# Substitutions in a minibinder against a DUF2190 family protein

The target is a DUF2190 family protein from Mycobacteriales.

Target sequence: MTAIQPGQNYSAEAAADFTGKRYTVVKLDADGKVVQATAATDAILGVIDNEPKAGRTADVVLVNGSGSFKVKTGANITKDALITTNGAGLAISTTTTGNRVIGRAVRTTTSGEVAEYFKFNEKI

Starting binder: SKRLRLRRVLNRMRRVVRRDTTANNVLNDLEQAIDQGDEDQIYDFLDTIHVVTQGFSPRDRFTLYFLFREMRRLQ

This is the structural model for those sequences.
Amino acid sequence: MTAIQPGQNYSAEAAADFTGKRYTVVKLDADGKVVQATAATDAILGVIDNEPKAGRTADVVLVNGSGSFKVKTGANITKDALITTNGAGLAISTTTTGNRVIGRAVRTTTSGEVAEYFKFNEKI
Amino acid sequence: SKRLRLRRVLNRMRRVVRRDTTANNVLNDLEQAIDQGDEDQIYDFLDTIHVVTQGFSPRDRFTLYFLFREMRRLQ
Repeated sequence: MTAIQPGQNYSAEAAADFTGKRYTVVKLDADGKVVQATAATDAILGVIDNEPKAGRTADVVLVNGSGSFKVKTGANITKDALITTNGAGLAISTTTTGNRVIGRAVRTTTSGEVAEYFKFNEKI
Repeated sequence: SKRLRLRRVLNRMRRVVRRDTTANNVLNDLEQAIDQGDEDQIYDFLDTIHVVTQGFSPRDRFTLYFLFREMRRLQ
């Protein structure tokens, strides 16, 4: 019998090296291992909250649930902008139909900095 | 055409980033934005390339800086 992982956090094996990549957007590969998200249309798992080497445990704050979290940005993001990922797993603003949204920005944030966002999960 | 000139700059960026997976993923985003003529996305993806290439050599960062300027000028 396999235990479920209830709550807003999910732990799974990293399939890649996440050194320097804390607070970037991630997804699961076909084997259920954590990899970087690479497109705004990916089935986003959440935002990684550690820096595992490949084969080590990734700690992911899921897109599901409530509250706020942090994400590293790839562009300037204005307060209340809807947030998605780009090809680097970095947060960008979006208004594009079909993109997966992970939440909205709490405040205006300069590219390369870590933004706080209110969590929600939506495809727009 | 403007799109052809933008793609030439993009190809020069690809040579600088070589096999860096993260930078190449963002260059793929940039290529799509160029093909769609989406100027705002082009600027956003250039910002991301800057962010993900800060660990590159000073020479490569200088080359990328001039390529960023050229792509912005073509807008």

All structures and outcomes here are computational predictions, and none was measured by experiment.

1. What happens when the starting binder takes Thr22Trp in helix 2 and Asp44Asn in helix 3? Computed binding goes down. Originally, Thr22 rests against the target's Ala88 and Asp44 against its Ala75, but the variant cannot be placed reliably on the target. The bulky indole or the lost charge could be responsible, and the starting design remains the current lead.

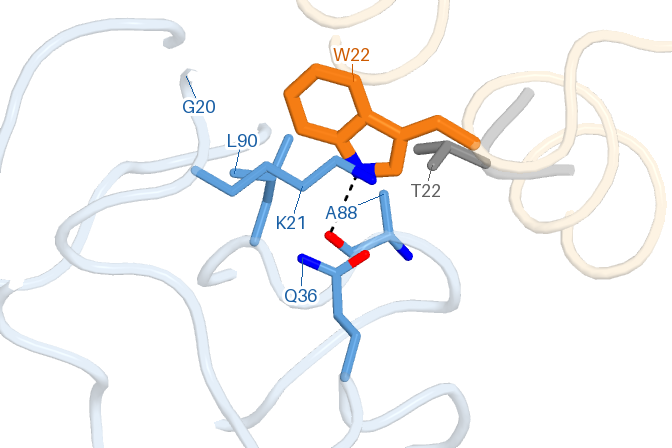
Thr22Trp is shown with the old side chain in gray, the new one in orange, and target residues Gly20, Lys21, Gln36, Ala88 and Leu90 in blue. These views use one predicted model apiece and draw its polar contacts as dashes; only those that persist from model to model count as bonds in the text.

2. How does Asp47Tyr, in helix 3, fare on its own? It ranks worse. Asp47 only grazes the target's loop residues Gly74, Ala75, Asn76 and Ser111, yet with tyrosine there is no dependable model of the complex. A position that makes little contact may still lack room for an aromatic ring.

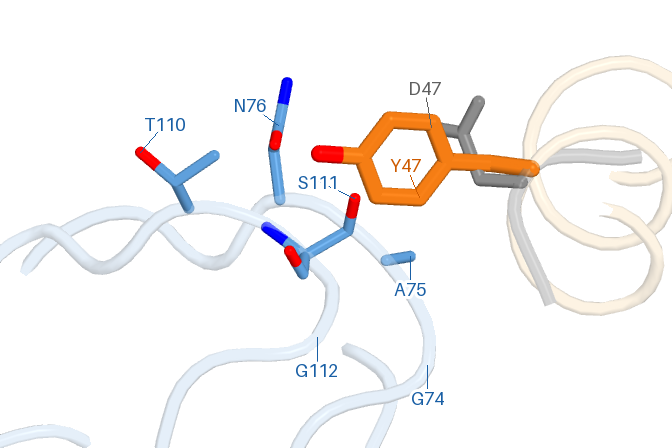
Asp47Tyr is overlaid on the earlier pose beside target residues Gly74, Ala75, Asn76 and Ser111.

3. What follows from pairing Thr22Ala with Asp29Glu, both in helix 2? The ranking is about the same, so the current lead stays. Thr22 had touched the target's Ala88, and Asp29 had hydrogen-bonded to the backbone of its Gly87. Now the binder shifts, and neither new residue keeps a consistent contact. The contacts do not explain why these losses go unpenalized.

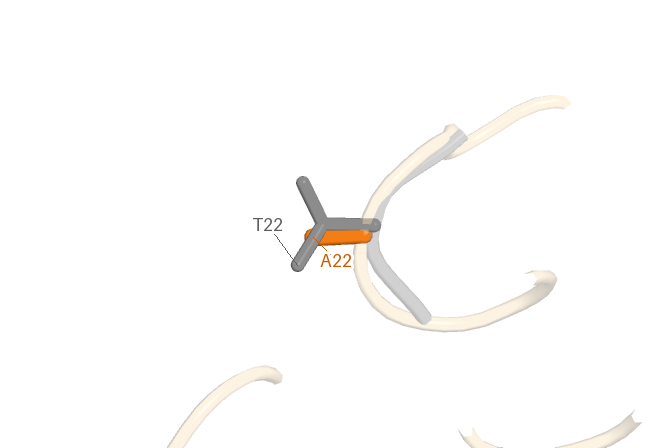
Thr22Ala is shown with the earlier binder superposed on the variant's pose and no target residue close enough to draw.

4. Do Asp29Leu and Asp47Asn together help or hurt? They lower computed binding, and the binder's placement becomes uncertain. A leucine side chain cannot hydrogen-bond to the target's Gly87 backbone, whereas asparagine keeps the size and polarity of the lightly engaged Asp47. Position 29 is therefore the likelier cause, although the pair cannot establish that.

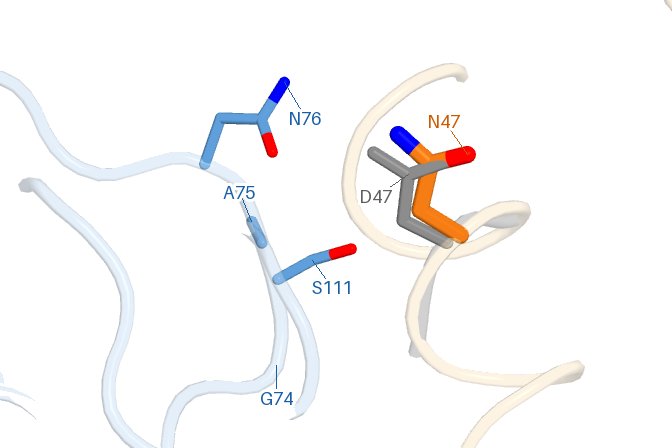
Asp47Asn is overlaid on the earlier pose near target residues Gly74, Ala75, Asn76 and Ser111.

5. What does Thr22Asp do by itself? Computed binding goes up sharply. Aspartate keeps the contact threonine made with the target's Ala88 and adds a salt bridge to Lys21, in a target loop. A short acidic side chain seems well suited to lying against the alanine while reaching the lysine's positive charge. This variant becomes the current lead, and Asp22 is carried forward.

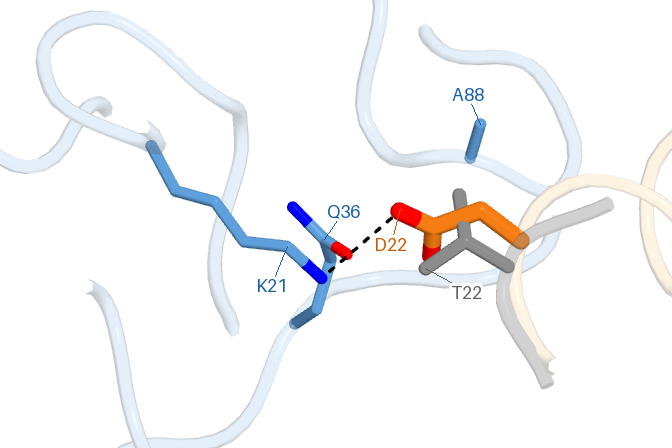
Thr22Asp appears with target residues Lys21, Gln36 and Ala88.

6. Where does a variant with Asp22Gln and, in helix 3, Thr48Asn rank? It ranks worse than the current lead. Thr48 had nestled against the target's Gly74, hydrogen-bonding to that backbone through both its own backbone and its hydroxyl, and had also bonded to the target's Asn86. The variant sits differently, with neither new residue steadily engaged. Neutral glutamine cannot keep the salt bridge to the target's Lys21, and asparagine may be a poor geometric substitute for threonine, so either could contribute.

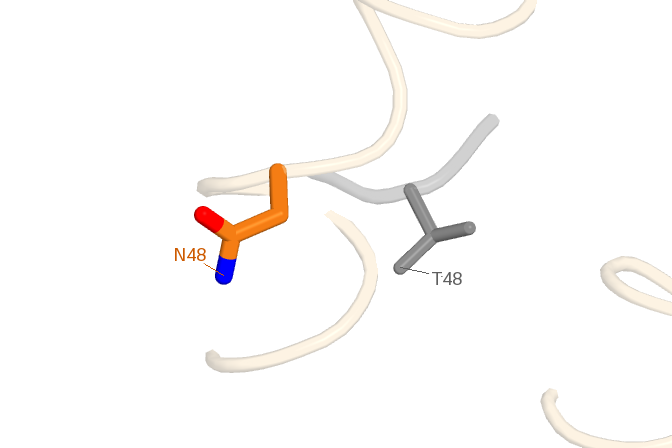
Thr48Asn is shown with the earlier binder aligned to the variant's pose and no target residue within drawing range.

7. What is the effect of Asp44Glu with Val51Gly, both in helix 3? Computed binding falls. In the current lead, Asp44 lies against the target's Ala75 and Val51 against its Gly112. The variant adopts another pose, in which Glu44 forms a salt bridge with the target's Arg56 and Gly51 has no lasting contact. A new salt bridge is thus no guarantee of improvement, particularly when the binder has moved.

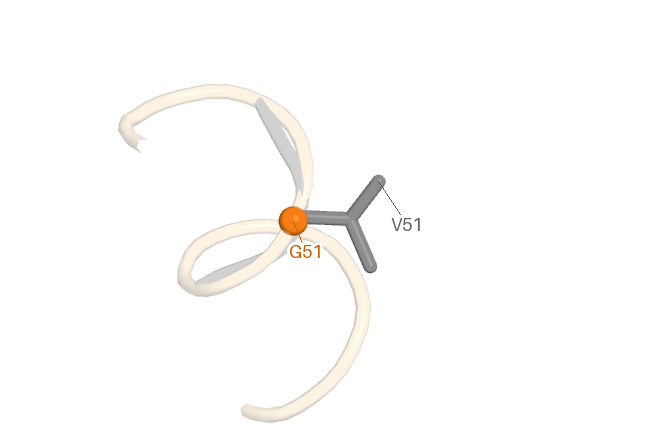
Val51Gly is shown with the earlier binder fitted to the variant's pose and no target residue near enough to include.

8. How does the current lead respond to Asp29Arg alone? The variant ranks far worse. Where Asp29 had hydrogen-bonded to the target's Gly87 backbone, arginine leaves no trustworthy bound arrangement. Its long, positive side chain donates hydrogen bonds and cannot readily accept them, which probably makes it a poor replacement for a compact carboxylate beside this loop.

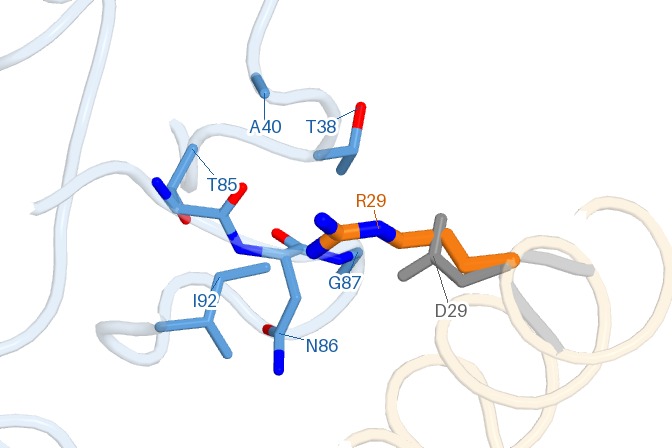
Asp29Arg is overlaid on the earlier pose among target residues including Thr38, Asn86, Gly87 and Ile92.

9. What if the only substitution is Asp44Ser? Computed binding drops steeply, and the complex is no longer predicted with confidence. Asp44 had simply leaned on the target's Ala75. Serine may be too short to do so, but that modest contact does not fully explain so large a loss.

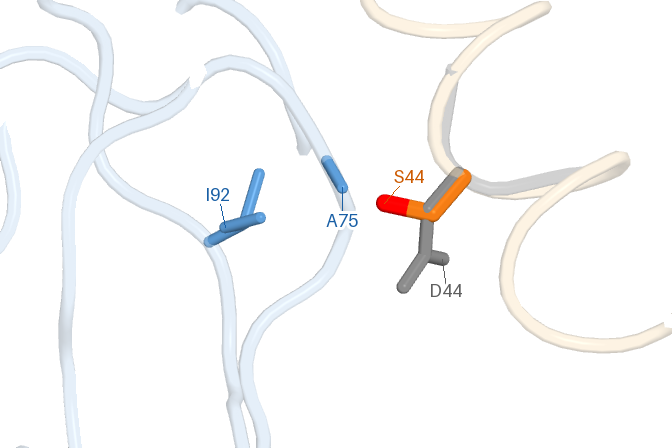
Asp44Ser is overlaid on the earlier pose next to target residues Ala75 and Ile92.

10. How do Asp29Ser in helix 2 and Phe45Leu in helix 3 perform together? They rank far worse. Asp29 had held the target's Gly87 backbone, while the Phe45 ring lay against its strand residues Asn86 and Ile92. The binder now docks another way, and neither replacement stays in touch with the target. Both substitutions disturb the same patch, so their effects cannot be separated.

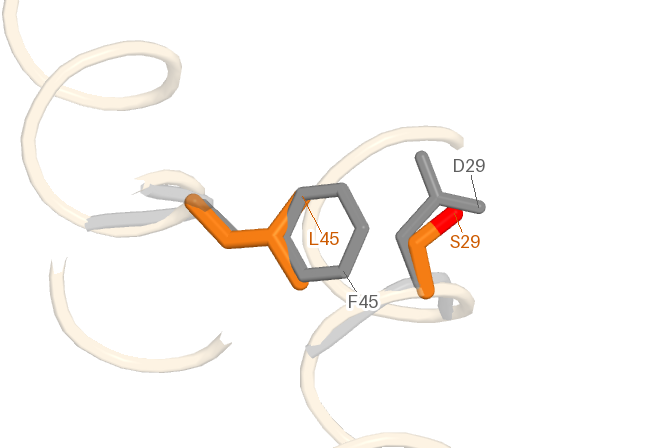
Phe45Leu and Asp29Ser are shown with the earlier binder superposed on the variant's pose and no target residue close enough to draw.

11. What comes of combining Thr48Ser and Val51Phe? Computed binding goes down a long way. The pose changes, so position 48 loses its hydrogen bonds to the target's Gly74 and Asn86, and position 51 leaves the target's Gly112. Serine retains a hydroxyl, while phenylalanine is much larger than valine, which makes crowding at position 51 the more plausible explanation.

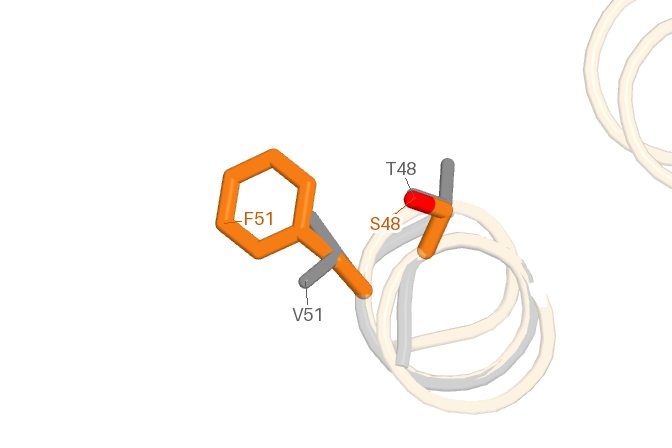
Thr48Ser and Val51Phe are shown with the earlier binder aligned to the variant's pose and no target residue within drawing range.

12. Where do Tyr43Glu and Val51Thr, both in helix 3, leave the design? It ranks far worse, with no reliable placement on the target. Tyr43 had no consistent target contact, and Val51 had rested on the target's Gly112. Threonine keeps valine's shape but swaps a methyl for a hydroxyl, which may suit that contact poorly. Glu43 could also act indirectly, by adding charge to an already acidic helix.

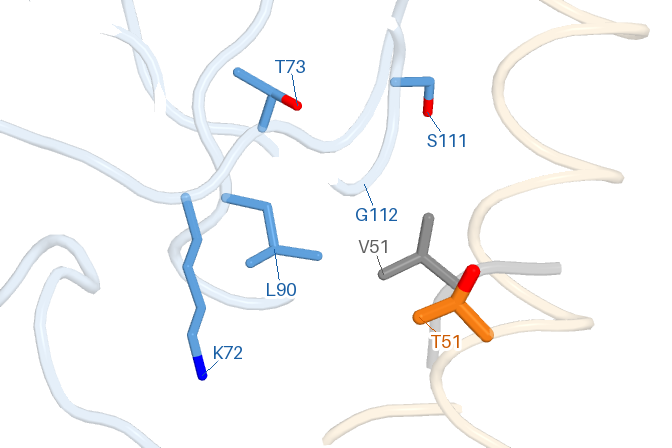
Val51Thr appears with target residues Lys72, Thr73, Leu90, Ser111 and Gly112.

13. Which way does computed binding move with Asp29Thr and, in helix 3, Val52Glu? It goes down sharply, and no convincing complex emerges. Threonine may fail to reproduce the bond from Asp29 to the target's Gly87 backbone. Val52 had only brushed the target's Ala88 and Leu90, but both are nonpolar and would offer little to a charged glutamate. Either substitution could account for the loss.

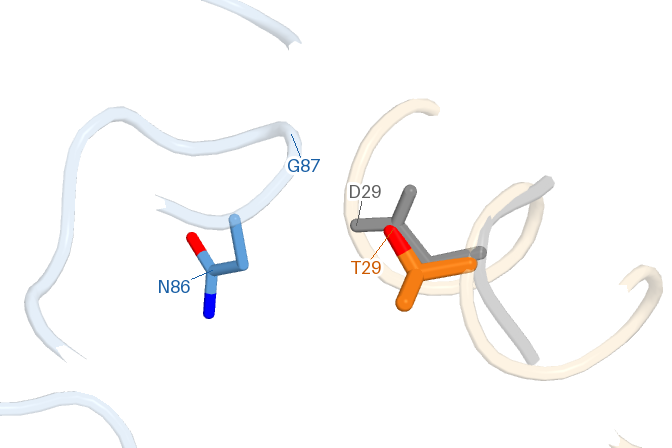
Asp29Thr is overlaid on the earlier pose beside target residues Asn86 and Gly87.

14. How does Asp44Gln with Thr48Ser compare with the current lead? It ranks better, and both substitutions are carried forward. Gln44 keeps the contact with the target's Ala75 and extends to its strand residues Ile92 and Ser93, hydrogen-bonding to the Ser93 backbone. Ser48 fits less snugly against the target's Gly74 but preserves the hydrogen bonds to that residue and to Asn86. The binder's Val51 also gains contact with the target's Ser111. The reach and donor group of glutamine offer a plausible explanation, since asparagine is shorter and a glutamate side chain cannot donate, but neither substitution is tested alone. The tolerance of Ser48 here also strengthens the suspicion of Phe51 in variant 11.

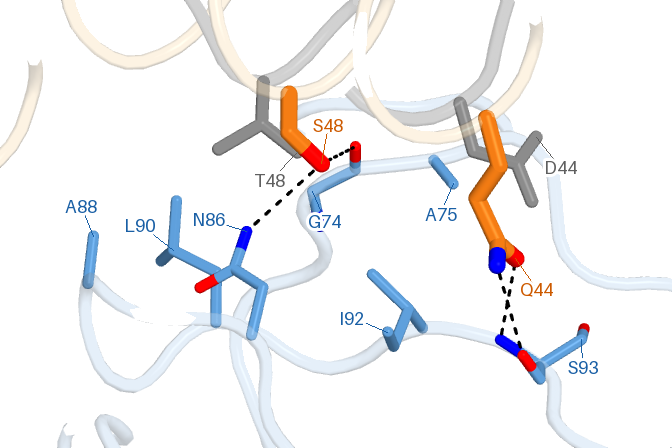
Thr48Ser and Asp44Gln appear among target residues including Gly74, Ala75, Asn86, Ile92 and Ser93.

15. What happens when this lead takes Asp29Ser and Phe45Tyr? Computed binding falls a great deal. Yet Ser29 still bonds to the target's Gly87 backbone, and Tyr45 still lies against its Asn86 and Ile92. Elsewhere, the binder's Asn25 loses its hydrogen bond to the target's Gly87 backbone, and its Val51 comes away from the target's Leu90. In exchange, binder Val26 meets target Gly87, and binder Asp38 and Gln41 hydrogen-bond to the target's Thr96 and Ser93 backbone, respectively. The losses may outweigh the gains, but the contacts do not clearly explain a drop this large.

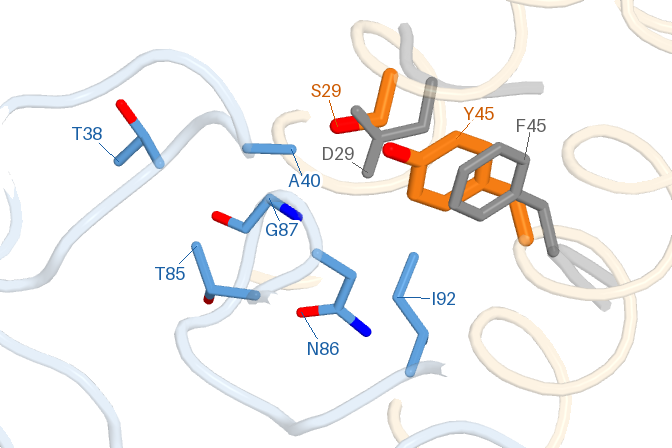
Phe45Tyr and Asp29Ser appear among target residues including Thr38, Asn86, Gly87 and Ile92.

16. What do Phe45Gly and Ile49Leu, both in helix 3, do together? Computed binding goes up, and this variant becomes the current lead. Glycine gives up the ring's contacts with the target's Asn86 and Ile92, and position 49 has no regular target contact before or after. The binder's Gln41 gains a hydrogen bond to the target's Ser93 backbone, while its Val26, Gln44 and Val51 lose touch with the target's Ala88, Ile92 and Ser111, respectively. Removing the ring may let the helix settle differently, or leucine may improve the binder's own packing. The contacts leave the cause open, especially as the Gln41 bond also appears in variant 15.

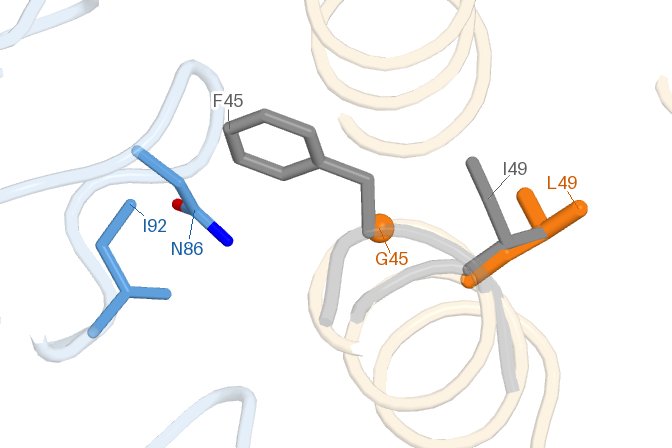
Phe45Gly and Ile49Leu appear with target residues Asn86 and Ile92.

17. How does the design fare with Asp22Phe and Asn25His, both in helix 2? It ranks far worse, and its position on the target becomes uncertain. Asp22 had paired with the target's Lys21 and touched its Ala88, while Asn25 had sat against the target's Gly87 and bonded to its backbone. Phenylalanine cannot form the salt bridge, and histidine may not match asparagine's bonding geometry, so both could contribute.

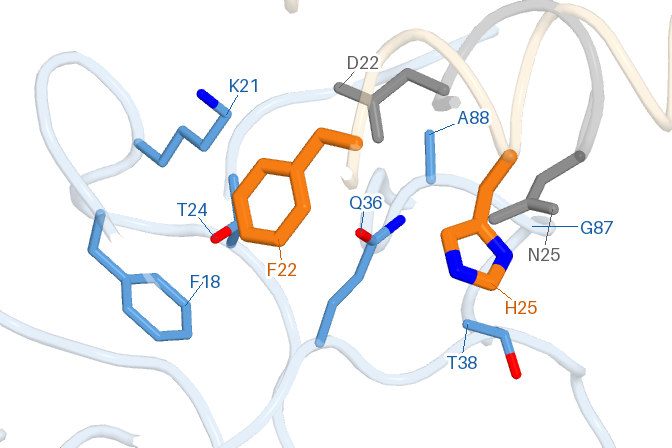
Asp22Phe and Asn25His appear among target residues including Lys21, Thr38, Gly87 and Ala88.

The best design overall is variant 16, which carries Thr22Asp, Asp44Gln, Phe45Gly, Thr48Ser and Ile49Leu. It ranks far better than the starting binder, and its interface is predicted with confidence.

Final binder: SKRLRLRRVLNRMRRVVRRDTDANNVLNDLEQAIDQGDEDQIYQGLDSLHVVTQGFSPRDRFTLYFLFREMRRLQ

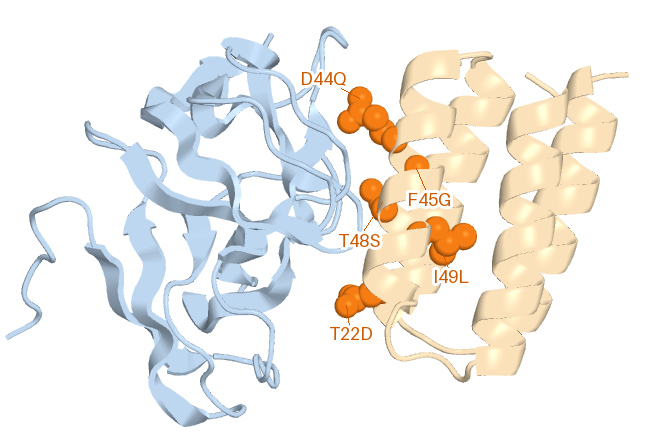
The whole final complex is shown with the target in pale blue, the binder in pale orange, and the side chains that differ from the start as orange spheres.

Against this target, the predictions favor polar side chains that hydrogen-bond to exposed backbone, supported by a well-placed negative charge. On binder helix 2, that means aspartate at 22 to meet the target's Lys21 and Ala88, the only gain traced to a single substitution. Asparagine at 25 and aspartate at 29 hold the target's Gly87 backbone.

On binder helix 3, the predictions favor glutamines at 41 and 44 to reach the target's Ser93, and a small hydroxyl-bearing residue at 48, serine or threonine, for its Gly74 and Asn86. Aspartate at 47 rests against the target's Ser111, and a compact, nonpolar valine at 51 fits its Leu90 and Gly112. Position 45 needs no aromatic ring, at least when glycine there is paired with leucine at 49.

The clearest binder substitutions to avoid are arginine at 29, serine at 44 and tyrosine at 47, each of which lowers computed binding on its own. Aromatic residues at 22, glycine, threonine or phenylalanine at 51, and leucine, serine or threonine at 29 also look unfavorable, although that evidence comes only from paired substitutions.